# Swapping side chains on a minibinder for a pentapeptide repeat protein

The starting design is an 88-residue minibinder that lays its helices and strands against a bacterial pentapeptide repeat-containing protein.

Target sequence: MVSERSLQRLRELIQRIVEAETDDFFELAKIAGLDPAKDFSTADLSGLDLRSAQLAGANFIATNLSQANLANANLANASFINASLVGATLINVNLNNASLVSADMMGVNLVRAQMLSANFTGANMTKANLNHVDLRRAVLIGCKLDHATLHLASLNHVDLRRSSLTSVDFAGANLYGTNLSNADLRWANLSDANLAGATFEKTLLGGNQGLTREVVADLKRRGAIFES

Starting design: SLKAKARQVQRSLEELLENPEINKSIKSFKAEYEKDGNKRSYLFFITLKNGRAILVEVVEVDGEEWLKLQYYNIKTKTRFLLWEVDSS

Predicted complex (target, then binder):
Amino acid sequence: MVSERSLQRLRELIQRIVEAETDDFFELAKIAGLDPAKDFSTADLSGLDLRSAQLAGANFIATNLSQANLANANLANASFINASLVGATLINVNLNNASLVSADMMGVNLVRAQMLSANFTGANMTKANLNHVDLRRAVLIGCKLDHATLHLASLNHVDLRRSSLTSVDFAGANLYGTNLSNADLRWANLSDANLAGATFEKTLLGGNQGLTREVVADLKRRGAIFES
Amino acid sequence: SLKAKARQVQRSLEELLENPEINKSIKSFKAEYEKDGNKRSYLFFITLKNGRAILVEVVEVDGEEWLKLQYYNIKTKTRFLLWEVDSS
Repeated sequence: MVSERSLQRLRELIQRIVEAETDDFFELAKIAGLDPAKDFSTADLSGLDLRSAQLAGANFIATNLSQANLANANLANASFINASLVGATLINVNLNNASLVSADMMGVNLVRAQMLSANFTGANMTKANLNHVDLRRAVLIGCKLDHATLHLASLNHVDLRRSSLTSVDFAGANLYGTNLSNADLRWANLSDANLAGATFEKTLLGGNQGLTREVVADLKRRGAIFES
Repeated sequence: SLKAKARQVQRSLEELLENPEINKSIKSFKAEYEKDGNKRSYLFFITLKNGRAILVEVVEVDGEEWLKLQYYNIKTKTRFLLWEVDSS
């Protein structure tokens, strides 16, 4: 037989969940006494409302967060290795020092996110909205940003080596000191982007907006390869 | 037996759901049985009027018995463990 203590605990938890009258997953997990950093790996949290959640250091390895609303959440130092964030809302999030290695972030909304020193190695950010983001010193080696927007983004000292950036919109972005070696930037919009100090060794360009003849010549001297 | 434990849990849940303050928020209560390989489960779905669902599971797998409380995503039919106890 199940112990009376266990049945009493079960009833208490159910009553508290019902009485909370909330679909705030973070509050429900707290009622259950869960450790958010441990208990979320491999979970299906798709479509959940996690706005303003305090989830610093949380473990979301291989977690399904597709379509979740994480706006204004604190996710500093969190791990999203192999997670799905497809179509998630991450407006104004703190992802400083987070790991998003190999995450699927297609179509994610990251407007005004703070992502200082975050690791996006191999992440899929195709069609993502990264307008006004702070990506300074982030690692985006081998990532996919095709058709993403990064209007007025801060990309100082970002590592974008071997990334796919076709048709990316860098209008007004700060790419000072950015490493674009071996990246594919064909059809990218570079209007008003700051390219000072950026590395273009074997960077593939062609069909770009916002490049004057003088800038093209300079990028060729930096090692860029222009396809016609 | 697992069935006897499941009946005990079911009665406890039904008693809880008879409380008018809790019952006003409940849309449905449904019991199911599953067997899949080495796993046998008695499942108690509690669906709330606000569209949320929770799942209580009395399960045996590989000779171990557990009582689990789970958040249940109705759209994807997936589960997230909230609490468990070894009920062997």

The binder's first helix runs from target M1 and V2 along the target helix bearing L7, L10, R11 and I14. Its third and fourth strands also cover that helix, while its fifth reaches a hydrophobic patch around target F25, L34 and L45. All structures and binding outcomes here are computational estimates, and none has been measured.

Each candidate carries swaps in the binder and is compared with the current lead, the best design so far, from which it is made.

## S25H and R52V

Q: With S25H and R52V, is the binder predicted to hold the target more firmly?

A: Yes, more firmly, and both swaps are kept. On the second helix, S25 only grazes target V18, whereas histidine rests against V18 and E21. On the third strand, valine gives up arginine's hydrogen bonds to the backbone of target I17 and T22, keeps D23 and adds L28. Binder Y71 also gains target F25. Better packing may outweigh the lost bonds, but neither swap can be credited alone.

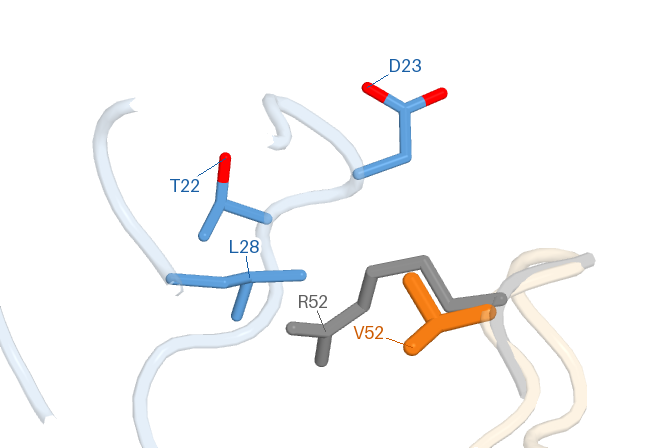
R52V near target T22, D23 and L28, with the old binder laid onto the new pose, the old side chain gray, the new one orange and target residues blue. Here and below, any dashes link polar atoms that lie close in one sampled model; some don't hold up in repeat predictions, and the text doesn't count them.

## T78S

Q: Tell me if T78S compromises predicted binding.

A: No, it is about the same, and the current lead stays. On the fifth strand, threonine's faint touch on target S46 becomes a hydrogen bond from serine to that residue's backbone. Such a bond may gain little over bonding to water.

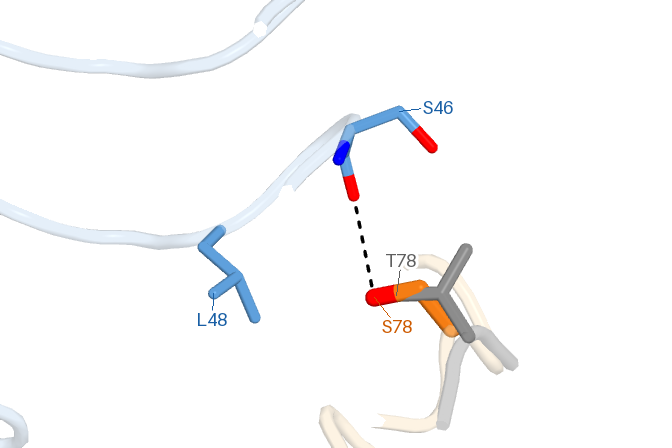
T78S beside target S46 and L48.

## V9W

Q: What is the verdict on V9W: a help, a hindrance or neither?

A: A hindrance to predicted binding, so it is dropped. Valine on the first helix scarcely reaches target V2, L7 and L10, while tryptophan meets all of them and S6. However, binder K5 and Q8 lose target M1, and Q8 also loses L7. The large ring probably makes room at its neighbours' expense.

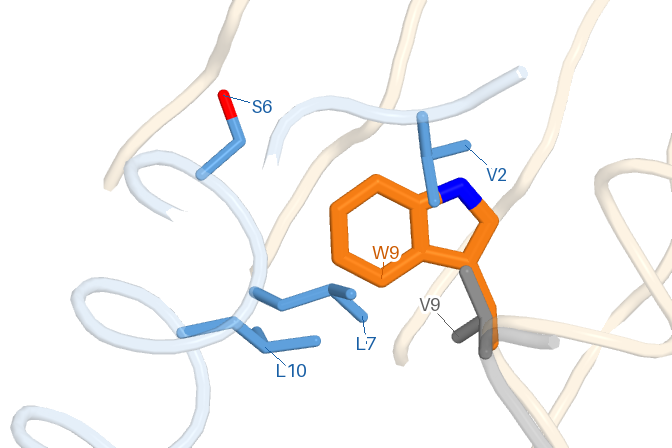
V9W among target V2, S6, L7 and L10.

## V56F

Q: Would V56F give a firmer modelled hold?

A: No, a far weaker one, and valine stays. Either side chain at this third-strand position contacts target L10, but with phenylalanine, binder L67, L69 and W83 all lose that residue. Binder L13 gains target L10 and binder L67 gains target V2, yet the ring appears to crowd a closely fitted cluster.

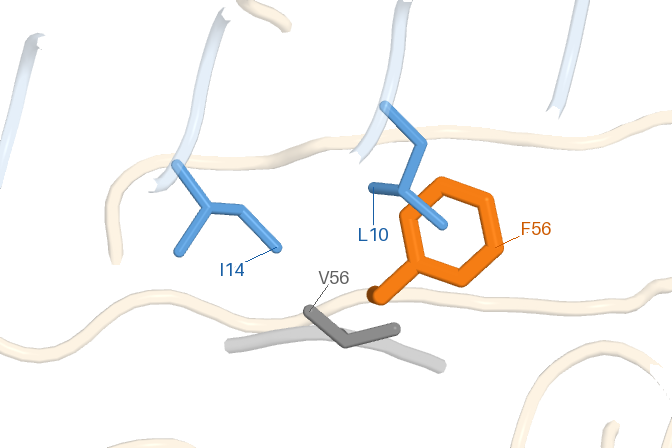
V56F beside target L10 and I14.

## L69Y

Q: Does L69Y compromise computed binding?

A: No, it is essentially unchanged, and the current lead stands. Leucine on the fourth strand lies against target L10, L13 and I14, whereas tyrosine meets S6 and L10 in a shifted pose. Binder S12, L16 and I22 gain contacts along the target helix as K5 and Q8 lose some with target M1 and V2. The gains and losses may cancel.

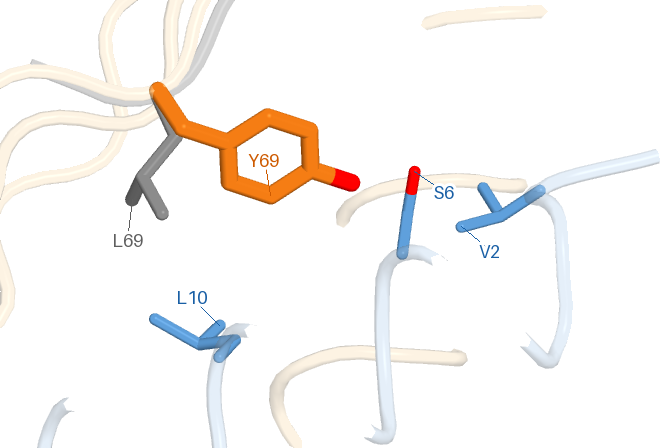
L69Y near target V2, S6 and L10, with the old binder laid onto the new pose.

## I54L

Q: Is I54L expected to help binding, hinder it or do neither?

A: It is a predicted help and joins the current lead. Both side chains sit on the third strand against target I14 and I17, so the contacts do not explain the gain. Leucine branches farther from the backbone, which may suit this surface.

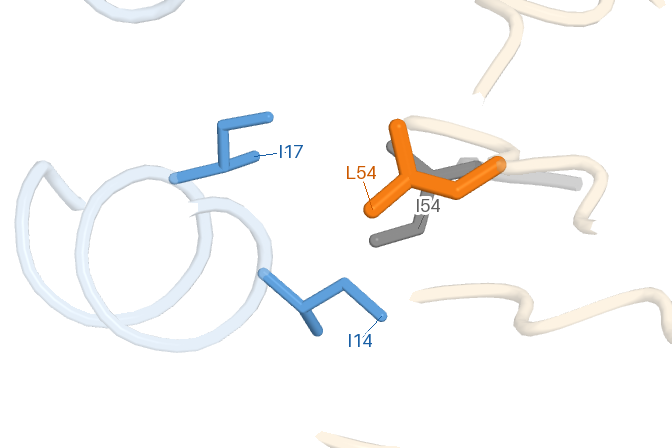
I54L beside target I14 and I17.

## Y71L

Q: With Y71L, would the modelled binder hold on more firmly?

A: No, less firmly, so tyrosine stays. Leucine on the fourth strand keeps target F25 and L28 but loses target L48. Binder N73 also loses that residue and its hydrogen bond to the backbone of target S46, and binder I46 leaves target I14. Tyrosine's longer reach seems to secure the target's loop.

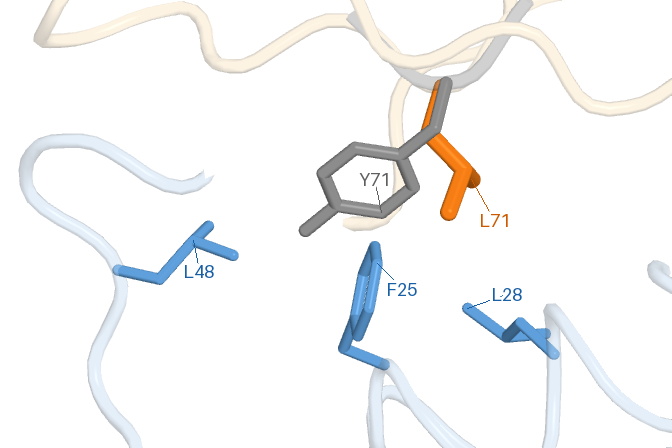
Y71L among target F25, L28 and L48.

## L81F

Q: Tell me whether L81F compromises predicted binding.

A: Yes, it does, and the swap is set aside. On the fifth strand, leucine only brushes target L34, while phenylalanine settles against it. Elsewhere, binder I46 loses target I14 and binder N73 loses target L48, suggesting that the local gain disturbs the wider fit.

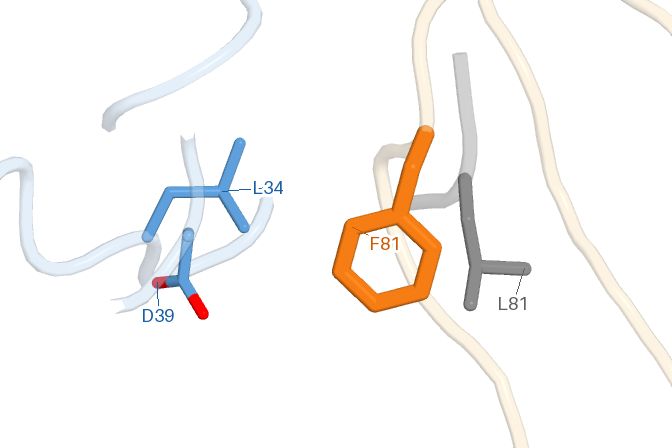
L81F near target L34 and D39.

## F80V

Q: Could you give me a verdict on F80V?

A: A help to computed binding, and it is carried forward. Phenylalanine on the fifth strand spans target F25, L34, F40, A43 and L45, while valine keeps just F25 and L45. The contacts alone do not explain the improvement. The ring may fit awkwardly, or valine's preference for strands may steady the binder.

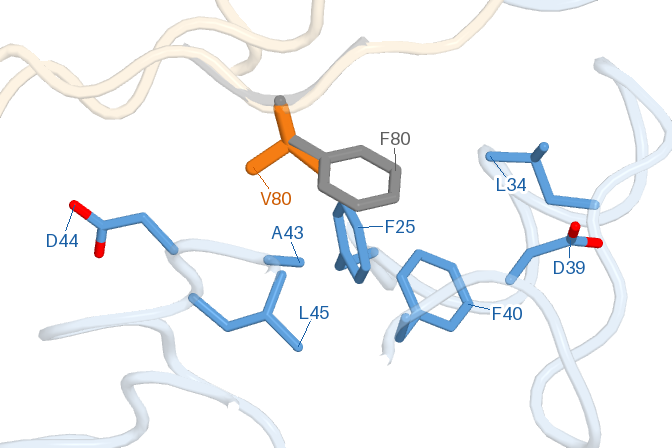
F80V facing target F25, L34, F40, A43 and L45.

## L69E

Q: Would L69E tighten the predicted hold?

A: No, it loosens it greatly and is dropped. Leucine on the fourth strand nestles among target L10, L13 and I14. With glutamate, the binder cannot be placed reliably, so its contacts are unknown. Burying a charge among hydrophobic side chains is the likely cost.

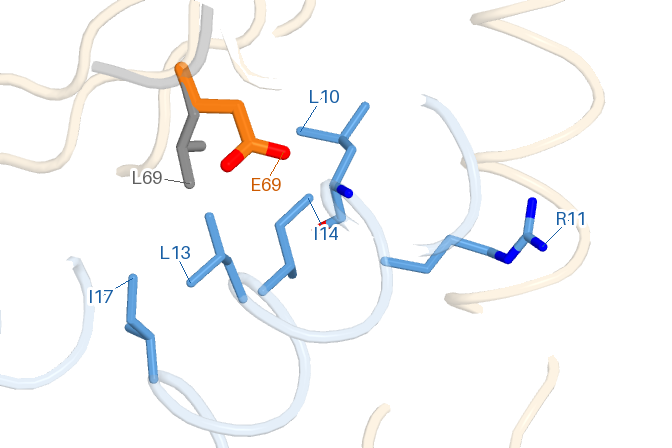
L69E laid onto the earlier design's pose, near target L10, R11, L13, I14 and I17.

## Q8N and V80F

Q: Do Q8N and V80F together compromise modelled binding?

A: Yes, and neither is kept. On the first helix, the shorter asparagine retains target M1 and the hydrogen bond to V2's backbone but stops packing against V2 and L7. Phenylalanine on the fifth strand regains target L34, F40 and A43. Binder V9 gains target V2, and binder I46 loses target I14. Undoing F80V plausibly contributes, leaving Q8N's share uncertain.

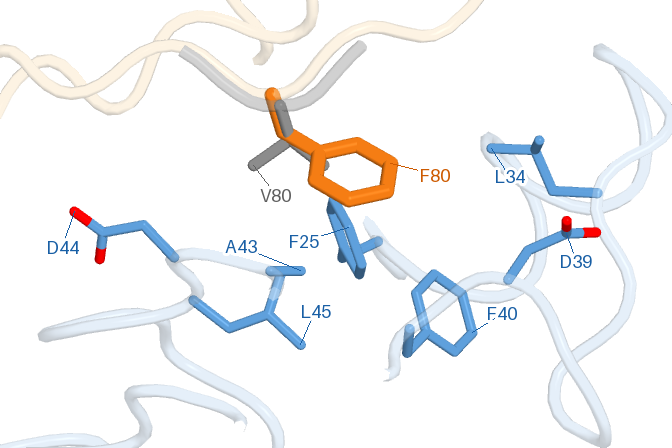
V80F among target F25, L34, F40, A43 and L45.

## A4L

Q: Is A4L a help, a hindrance or neither for predicted binding?

A: Neither, really, so alanine stays. It barely reaches target M1 from the first helix, and leucine finds no consistent partner. This position seems too peripheral for the extra bulk to matter.

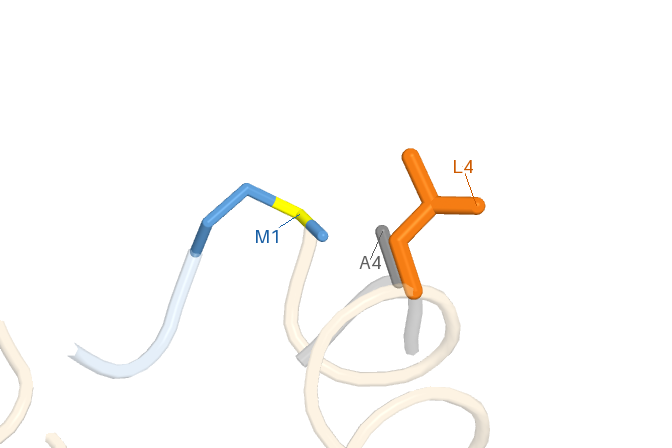
A4L near target M1.

## I22R

Q: With I22R, is the binder expected to hold on more firmly?

A: No, about as firmly as before, and the swap is not kept. Arginine on the second helix preserves isoleucine's contacts with target Q15 and V18 and adds a salt bridge to E19. Binder I26 gains target V18, while binder L54 loses target I14. That loss, or the cost of drawing charges out of water, may offset the bridge.

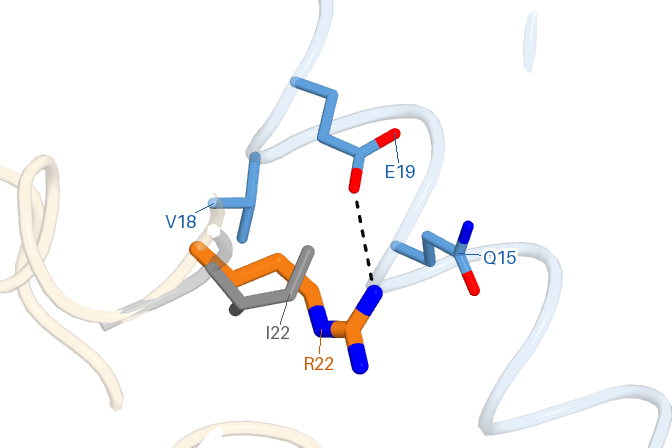
I22R beside target Q15, V18 and E19.

## S12A and L69F

Q: Tell me if S12A with L69F compromises computed binding.

A: Yes, severely, and both are dropped. Alanine on the first helix lacks the hydroxyl that bonds to target R11, and phenylalanine on the fourth strand adds bulk where leucine meets target L10, L13 and I14. No dependable pose emerges. Neither swap can be blamed alone, especially as tyrosine is tolerated at position 69 in an earlier candidate.

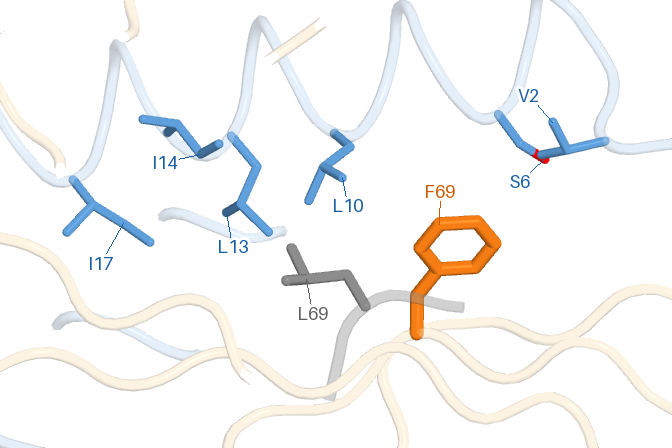
L69F with target V2, S6, L10, L13, I14 and I17.

## N50T and V80F

Q: What is your verdict on N50T with V80F?

A: A predicted hindrance, so the current lead stands. In a binder loop, threonine trades asparagine's hydrogen bond to the backbone of target T22 for contact with E21. Phenylalanine again reaches target L34, F40 and A43, and binder I22 loses target V18. The result fits a preference for valine at position 80, though the lost bond could also matter.

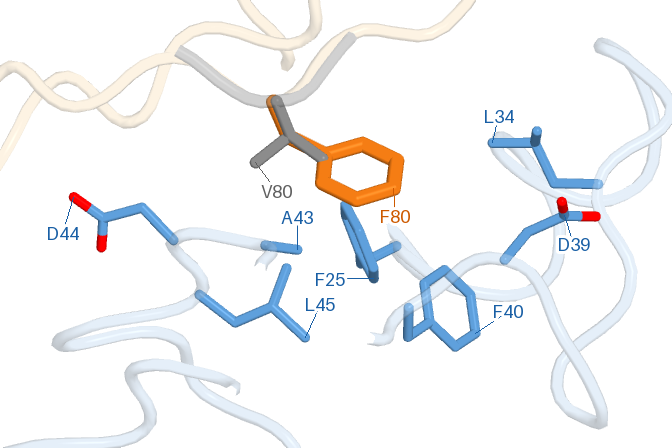
V80F near target F25, L34, F40, A43 and L45.

## K5V

Q: Would K5V make the modelled hold firmer?

A: No, less firm, and lysine stays. From the first helix, its long side chain lies along target M1 and V2, which valine hardly reaches. Binder L67 gains target V2, but binder L54 loses target I14. Length appears useful here.

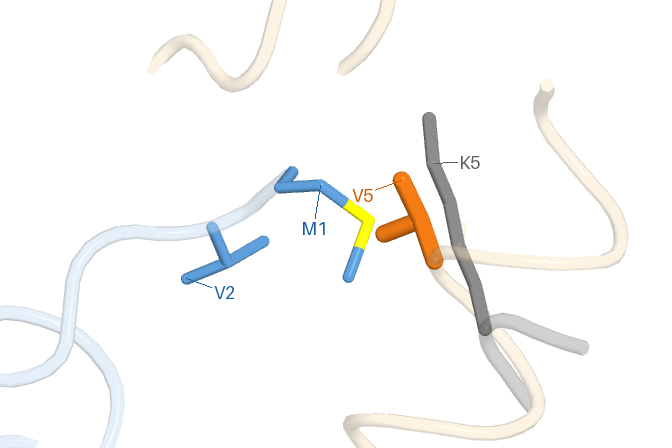
K5V beside target M1 and V2.

## The resulting design

The best design overall carries S25H, R52V, I54L and F80V. It is predicted to bind far better than the start, with a confidently modelled interface.

Final sequence: SLKAKARQVQRSLEELLENPEINKHIKSFKAEYEKDGNKRSYLFFITLKNGVALLVEVVEVDGEEWLKLQYYNIKTKTRVLLWEVDSS

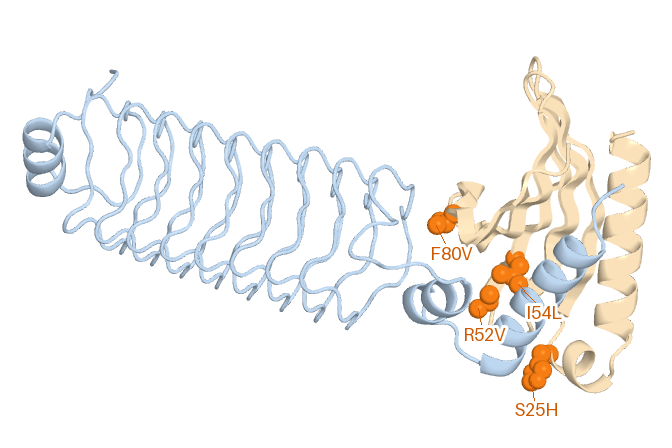
The whole final complex, with the target pale blue, the binder pale orange and side chains that differ from the start as orange spheres.

## What this target wants from a binder

The predictions favor medium-sized aliphatic side chains over target L10, L13, I14 and I17: leucine at binder positions 54 and 69 and valine at 56, alongside binder L67 and W83. Around target F25, they favor tyrosine's reach at binder position 71 and a compact valine at 80.

At the edges, the favored design keeps binder K5 and Q8 stretched along target M1 and V2, with hydrogen bonds from binder S12, N50 and N73 to target R11, T22 and S46, respectively. Of these, only K5 is tested alone. Binder H25 and V52 are favored as a pair.

The predictions argue against aromatic bulk at binder positions 9, 56, 80 and 81, and against a negative charge at 69. An added contact, hydrogen bond or salt bridge does not guarantee better computed binding, so judge each swap by how the whole interface fits afterwards.